The target was LicB_2, a protein from Weissella, of which the sequence used here may be a single domain: MAEKTIMLACAAGMSTSMLVKKMQDAAKAAGKDYEIFATSTSDVDEKLASSNKPDVVLLGPQVSYMKKEIQAKTDAAGVPLDVINMMDYGMMKGDNVLKTAEALIS

Its binding site was formed mainly by loops and helices and was rich in methionine. It included the target stretch around Met14, Ser15 and Met18, a loop bearing Pro61 and Gln62, and a largely helical segment from Met86 to Met92.

The starting design was an 80-residue minibinder that faced this site with four β-strands: SNVLVFFHGEDMSEFKKIVEKSKTPRKIIRDVLDFVEKHPDYEAEMAEYPDGIVLLSVAKKDKKGKVVGAVNMFFNLKNQ

The predicted pose of the binder on its target:
């Protein structure tokens, strides 16, 4: 059973799975039991209502234009939201993205 | 040229060739998008920002749809 759940939201079919893997590796190295996964921005409502409701949502930079729309959904669910820093995404700095998620949960 | 390129995972060498041979950010973007259009195991997505920064991301997928390689390219188009 995971302590916290971190969800990344991206466009369908994109490569956030590699960033998720790096975040999972960083969490393991820090001794944190997190569930970390990516989903399509079209599935955010479903995930927010699910048994796997995230504690935080991070948007991929390519879908940052949807921030206002997604924020309305996460606010209604009481879940914090931010957009992943584009350099952290591009360089796949899993440790930096993980720190961003942690700061929002706290 | 005003491009920063980060490679992840499996060999994405075709994009190295494009970056090395193309003279301008606009031509790099065009050639990358042309390549991806012709190769269905690749996908591209682009983030554009008002300050002229563009992130072009390409993912390579295996036969099962798992992403096995990626390249992220940052362009500064402000001075174009």
């Amino acid at each position: 059973m995971a302590e916290k759940t971190i969800m990344l939201a991206c466009a369908a079919g994109m490569s956030t799975s590699m960033l998720v893997k790096k975040m999972q590796d960083a969490a393991k190295a820090a001794g944190k039991d997190y569930e970390i996964f990516a989903t399509s921005t079209s599935d955010v409502d479903e995930k927010l209502a699910s048994s796997n409701k995230p504690d935080v949502v991070l948007l991929g930079p390519q879908v940052s234009y949807m921030k206002k729309e997604i924020q309305a959904k996460t606010d209604a669910a009481g879940v914090p939201l931010d957009v992943i820093n584009m350099m952290d995404y591009g360089m796949m700095k899993g440790d930096n993205v993980l720190k961003t998620a942690e700061a929002l949960i706290s | 040229s005003n491009v920063l390129v980060f490679f992840h995972g499996e060999d994405m060498s075709e994009f190295k060739k494009i970056v090395e041979k193309s003279k301008t950010p606009r031509k790099i973007i065009r050639d990358v998008l042309d390549f991806v259009e012709k190769h269905p195991d690749y996908e591209a997505e682009m983030a554009e920002y008002p300050d002229g920064i563009v992130l072009l991301s390409v993912a390579k997928k295996d036969k099962k749809g798992k992403v096995v390689g990626a390249v992220n390219m940052f362009f500064n188009l402000k001075n174009q």

Each design was made from the best one so far, called the parent, and compared with it. All structures and outcomes were computed predictions rather than measurements, and real binding may differ.

The first design carried p.Lys66Glu, a charge reversal at a binder loop residue that had no persistent contact with the target. This form was predicted to grip the target about as tightly as the parent. Glu66 made no lasting contact either, suggesting that charge mattered little here. The starting design remained the parent.

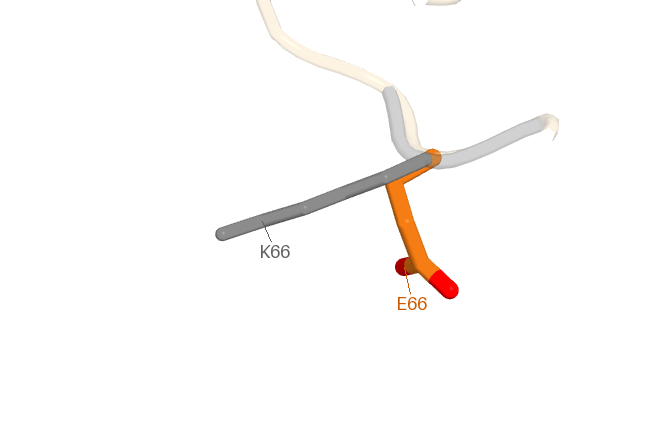
Binder mutation p.Lys66Glu, with the old side chain gray and the new one orange; target residues, blue in close-ups, are too distant to appear here. Each close-up shows one of several predicted models, with close polar atoms joined by dashes; a bond that most other predictions lack is treated as absent in the text.

In p.His8Ile + p.Glu45Ile, isoleucine replaced two polar binder residues. His8, on strand 1, had hydrogen-bonded to the backbone of target Gly90 and rested against Met91 and Met92, while Glu45, on strand 2, had touched target Met14 and Gln62. The predicted outcome was a large loss of affinity. No reliable bound arrangement emerged. Isoleucine cannot replace the histidine's hydrogen bond, which may have contributed, but the two mutations were not separated.

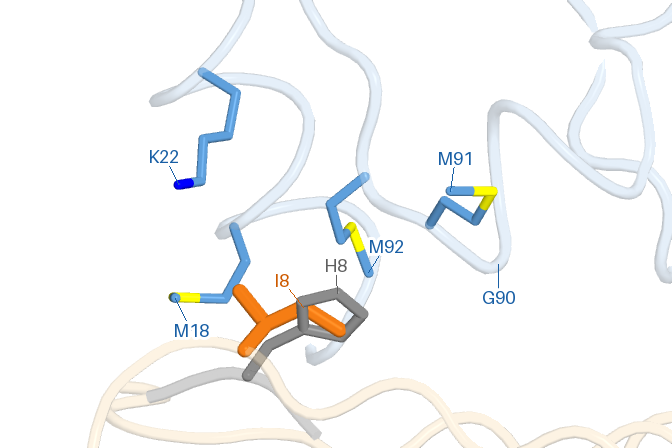
Binder mutation p.His8Ile with target Met18, Gly90, Met91 and Met92.

The mutation p.Leu55Tyr enlarged a binder residue on strand 3 that lay against target Pro61 and Tyr89. Relative to the parent, the computed affinity was greatly lowered. The binder could not be placed with confidence, probably because the space that held leucine could not accommodate an aromatic ring with a polar tip.

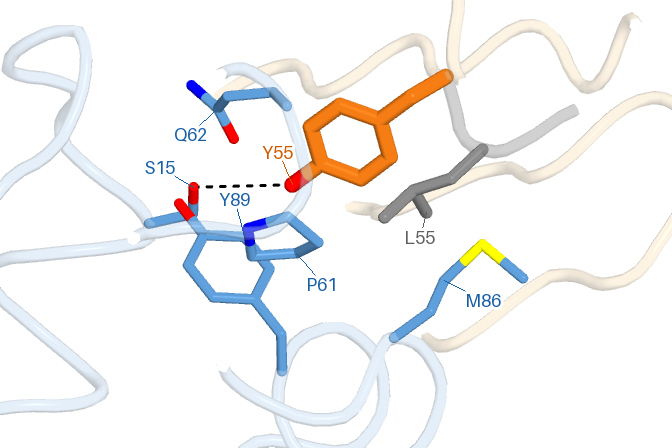
Binder mutation p.Leu55Tyr with target Pro61, Gln62, Met86 and Tyr89.

The design p.Glu45Trp + p.Gly69Glu altered the binder glutamate beside target Met14 and Gln62, along with a strand 4 glycine that grazed target Met18. This form was expected to hold the target less tightly. Trp45 kept the old neighbors and added target Gly13, which binder Lys61 also reached, while Glu69 remained marginal. These contacts did not explain the decline.

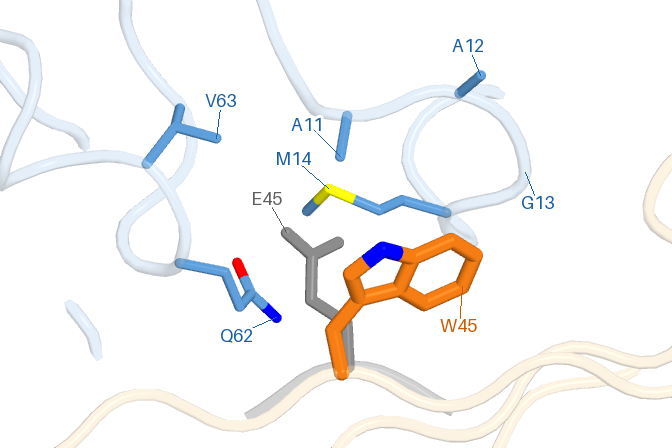
Binder mutation p.Glu45Trp with target Gly13, Met14 and Gln62.

The pair p.His8Ile + p.Ala59Lys removed the binder histidine bonded to target Gly90 and lengthened a strand 3 alanine that touched target Ser15. A large loss of affinity was predicted, and the modelled complex was too uncertain for contacts to be assigned. Both designs containing Ile8 had now behaved this way, which cast suspicion on that mutation, although it was never tested alone.

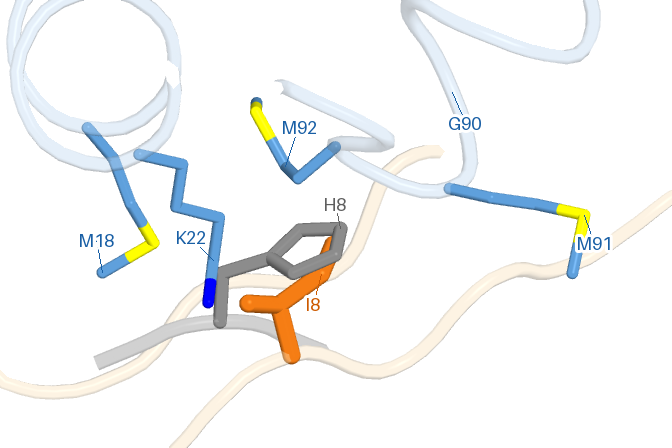
Binder mutation p.His8Ile beside target Met18, Lys22 and Gly90 to Met92.

Adjacent binder residues on strand 2 changed in p.Ala47Gly + p.Glu48Ile. Ala47 had sat against target Pro61 and Gln62, whereas Glu48 had no regular partner on the target. The predicted affinity was raised, and this design became the parent. Gly47 only brushed target Gln62, and Ile48 made no stable contact. Elsewhere, binder Leu4 met target Met87, binder Glu45 hydrogen-bonded to target Ser15, and binder Tyr49 bonded to the backbone of target Gln62. Binder Glu45 and Ile53 lost touch with target Met14 and Met86, respectively. Removing a methyl group may have let the sheet settle differently, or isoleucine, which favors strands, may have steadied it.

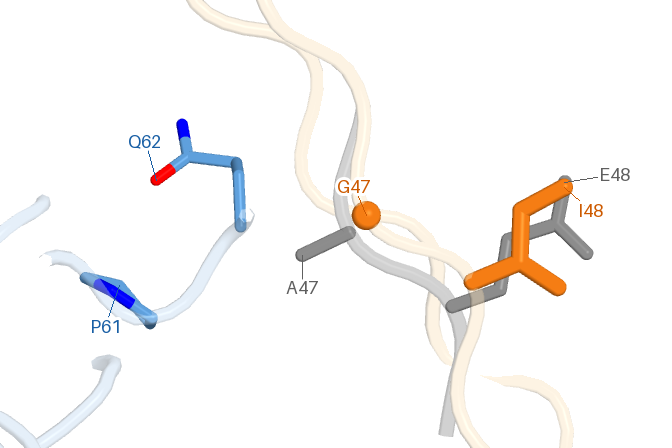
Binder mutations p.Ala47Gly + p.Glu48Ile with target Pro61 and Gln62.

Next came p.Tyr49Leu + p.Ala59Ser. Binder Tyr49, on strand 2, had hydrogen-bonded to the target backbone at Pro61 and Gln62 and leaned on Pro61 and Met86; binder Ala59 had no lasting contact in this parent. The new form was predicted to grip more tightly, and both mutations were carried forward. Leu49 still touched target Pro61 and Met86, and binder Ser59 and Lys61 met target Met14. Binder Glu45 and Val67 also reached target Ala11 and Ser17, respectively. The tyrosine's hydrogen bonds thus seemed dispensable, although either mutation could have supplied the gain.

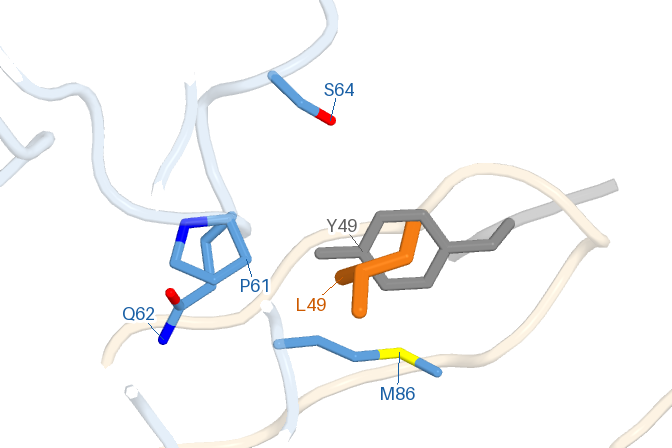
Binder mutation p.Tyr49Leu with target Pro61, Gln62, Ser64 and Met86.

The mutation p.Ala70Gln extended a binder residue on strand 4 that only skimmed target Met18 and Met92. The predicted outcome was a gain of affinity, and the design became the parent. Gln70 lay against target Ser15 and Met92 and hydrogen-bonded to the Ser15 backbone and to Tyr89. Binder Ser57 also gained a bond to that tyrosine. Glutamine apparently spanned a gap that alanine left open, bringing its amide to polar partners in two segments of the site.

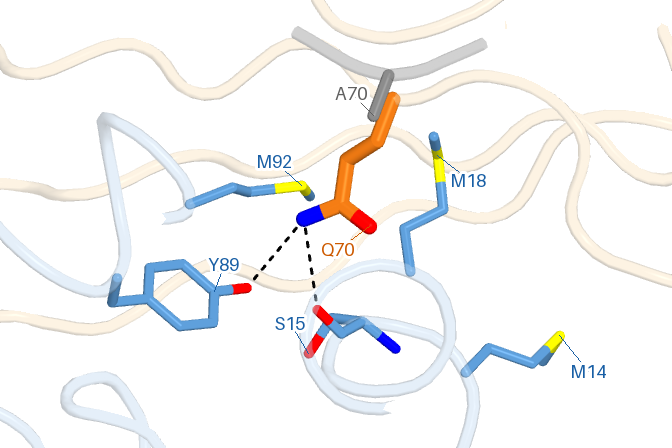
Binder mutation p.Ala70Gln with target Ser15, Met18, Tyr89 and Met92.

In p.Leu55Pro + p.Asn72Gln, the binder leucine had contacted target Pro61, Gln62 and Tyr89, and the strand 4 asparagine had hydrogen-bonded to the target backbone at Tyr89 and Gly90. Relative to the parent, the modelled affinity fell sharply, and no trustworthy complex was obtained. Proline lacks the backbone hydrogen used in strand pairing and may have distorted the sheet, though the longer Gln72 could also have misplaced its amide.

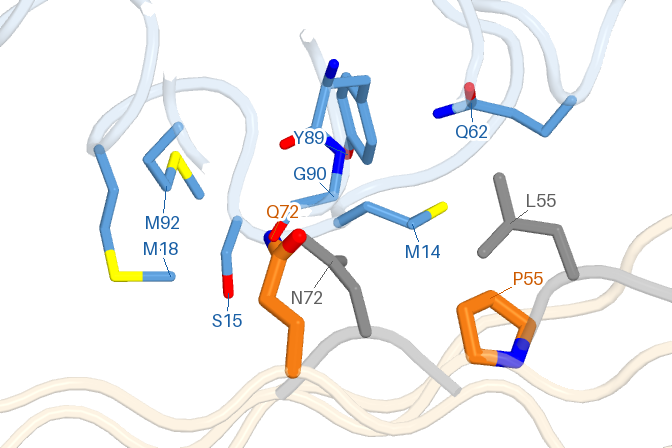
Binder mutations p.Leu55Pro + p.Asn72Gln with target Ser15, Gln62, Tyr89 and Gly90.

With p.Gly9Trp, tryptophan replaced a binder loop glycine in faint contact with target Met18. This form was predicted to hold the target far less tightly. Trp9 found no consistent partner, and neighboring binder His8 lost its contact with target Met18. The loop may need a backbone shape accessible to glycine in order to position the histidine.

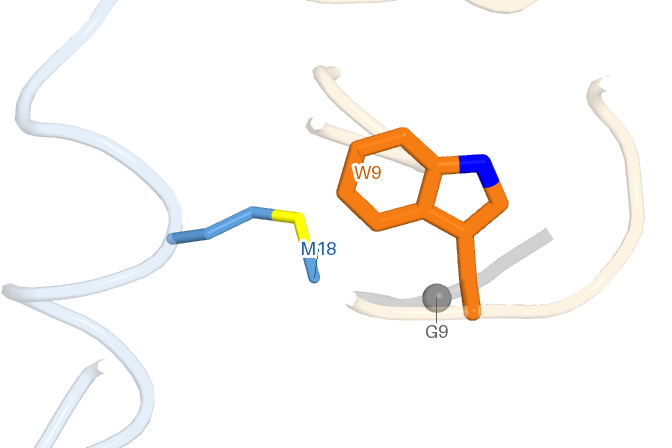
Binder mutation p.Gly9Trp with target Met18.

The design p.Gln70Leu + p.Asn72Met exchanged two strand 4 amides for hydrophobic side chains. Binder Gln70 had hydrogen-bonded to target Ser15 and Tyr89, and binder Asn72 to the backbone of target Tyr89 and Gly90. The prediction was a large loss of affinity. Leu70 touched target Ser15 and Met18, and Met72 touched target Ser15, Tyr89, Gly90 and Met92, but the hydrogen bonds were gone, as were those from binder Glu45 to target Ala11 and Ser15. Even among methionines, nonpolar contact seemed a poor substitute for polar pairing.

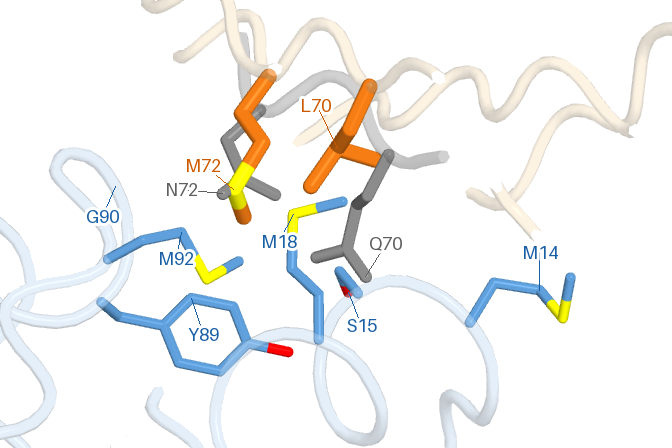
Binder mutations p.Gln70Leu + p.Asn72Met with target Ser15, Met18, Tyr89, Gly90 and Met92.

The pair p.His8Tyr + p.Gly9Val changed the binder histidine that bonded to target Gly90 amid Met18, Met91 and Met92, and the adjoining glycine that grazed target Met18. The computed affinity was far below that of the parent. Tyr8 retained only target Met92, Val9 stayed peripheral, and binder Gln70 picked up target Met18. Either the lost histidine interactions or a more constrained loop could have been responsible.

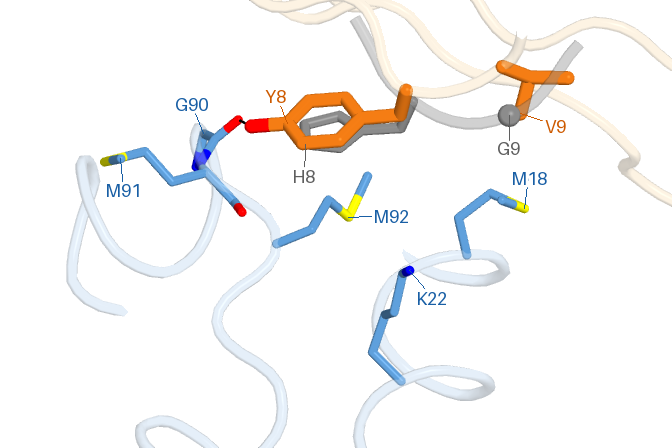
Binder mutations p.His8Tyr + p.Gly9Val with target Met18, Gly90, Met91 and Met92.

The mutation p.Glu45Arg reversed the charge of a binder residue that now nestled against target Cys10, Ala11, Ser15 and Gln62, hydrogen-bonding to the Ala11 backbone and to Ser15. This form was expected to grip much less tightly. Arg45 made only a bond to the backbone of target Ala12. Binder Glu43, Leu55 and Ser57 lost their respective interactions with target Met14, Pro61 and Tyr89. The target loop probably favored a compact hydrogen-bond acceptor, consistent with the earlier designs containing isoleucine or tryptophan here.

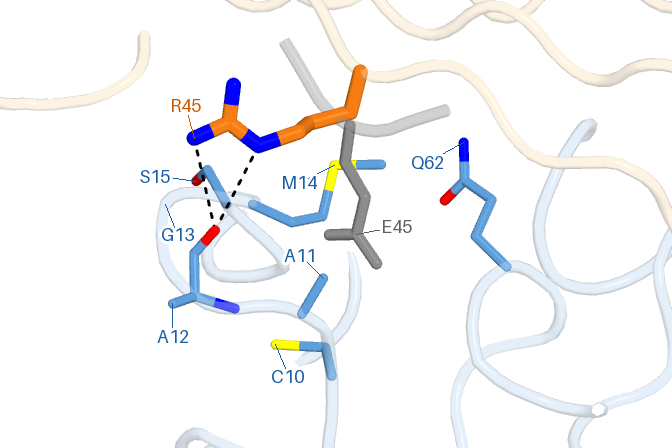
Binder mutation p.Glu45Arg with target Cys10 to Ser15 and Gln62.

In p.Phe6Gln + p.Leu49Ile, binder Phe6, on strand 1, had covered target Met87, Gly90 and Met91, and binder Leu49 had rested on target Pro61 and Met86. The predicted outcome was a steep loss of affinity. Gln6 gained a bond to the backbone of target Met91 but left Met87, which binder Phe74 now touched. Binder Asn72 lost its bond to target Tyr89. Because Ile49 kept the leucine's partners, removal of the aromatic ring was the likelier cause, though this was not isolated.

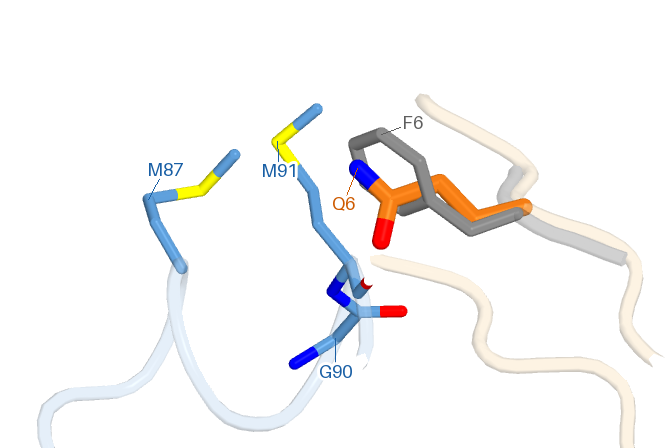
Binder mutation p.Phe6Gln with target Met87, Gly90 and Met91.

The design p.Met46His + p.Leu49Ala replaced a binder methionine on strand 2 that brushed target Gln62 and shortened the leucine facing target Pro61 and Met86. Relative to the parent, the predicted affinity was lowered. His46 remained marginal, Ala49 reached only target Met86, and binder Glu45 no longer packed against target Ser15. Alanine was plausibly too short to span the patch, although His46 may have contributed.

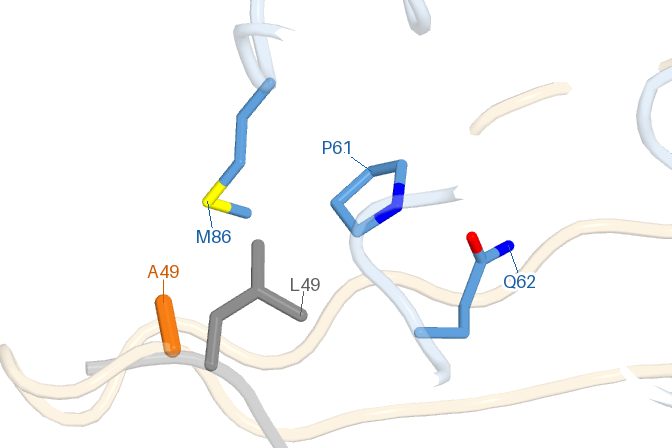
Binder mutation p.Leu49Ala with target Pro61, Gln62 and Met86.

The mutation p.Leu49Glu placed a charge at the same binder position, where leucine had touched target Pro61 and Met86. This form was predicted to bind far less tightly. Glu49 kept only target Met86. Binder Leu55 and Phe74 gained target Met86 and Met87, respectively, while binder Asn72 lost its bond to the target Tyr89 backbone. Shielding a carboxylate from water against a nonpolar patch was probably costly, which would fit the milder decline of the design containing Ala49.

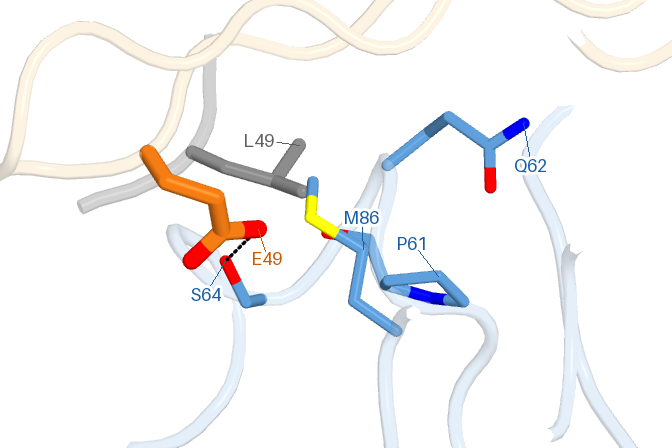
Binder mutation p.Leu49Glu with target Pro61, Gln62, Ser64 and Met86.

The best design overall carried p.Ala47Gly + p.Glu48Ile + p.Tyr49Leu + p.Ala59Ser + p.Ala70Gln. Its interface was modelled with confidence, and its predicted affinity was far above that of the starting design. Its sequence was: SNVLVFFHGEDMSEFKKIVEKSKTPRKIIRDVLDFVEKHPDYEAEMGILPDGIVLLSVSKKDKKGKVVGQVNMFFNLKNQ

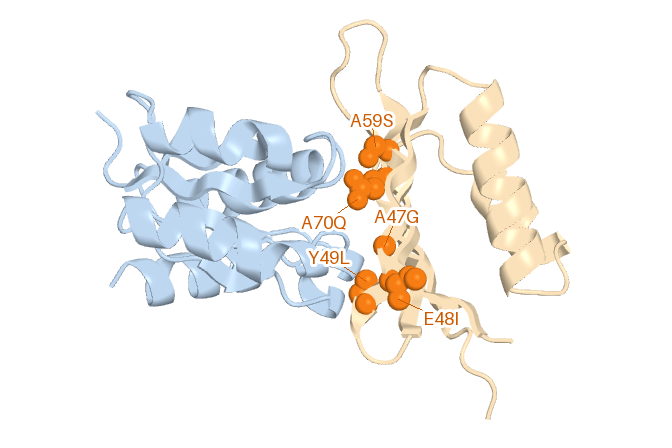
The final complex, with the target pale blue, the binder pale orange and side chains that differ from the start shown as orange spheres.

Overall, the predictions favored a binder that combined fitted hydrophobic side chains with hydrogen bonds, many of them to the target backbone. The nonpolar part consisted of an aromatic Phe6 over target Met87, Gly90 and Met91, Leu49 against target Pro61 and Met86, and Leu55 against target Pro61 and Tyr89. The polar part consisted of Glu45 at target Ala11 and Ser15, His8 at target Gly90, Ser57 at target Gln62 and Tyr89, Gln70 bridging target Ser15 and Tyr89, and Asn72 along target Tyr89 and Gly90. Single mutations supported the choices at binder positions 9, 45, 49, 55 and 70. Evidence for Phe6, His8 and Asn72, as for Gly47, Ile48 and Ser59, came only from paired mutations, and Ser57 was never varied.

The predictions disfavored arginine at binder position 45, a negative charge at 49, tyrosine at 55 and bulk in place of Gly9. In paired mutations, they also disfavored proline within strand 3 and hydrophobic replacements for the hydrogen-bonding side chains, despite the many methionines of the site.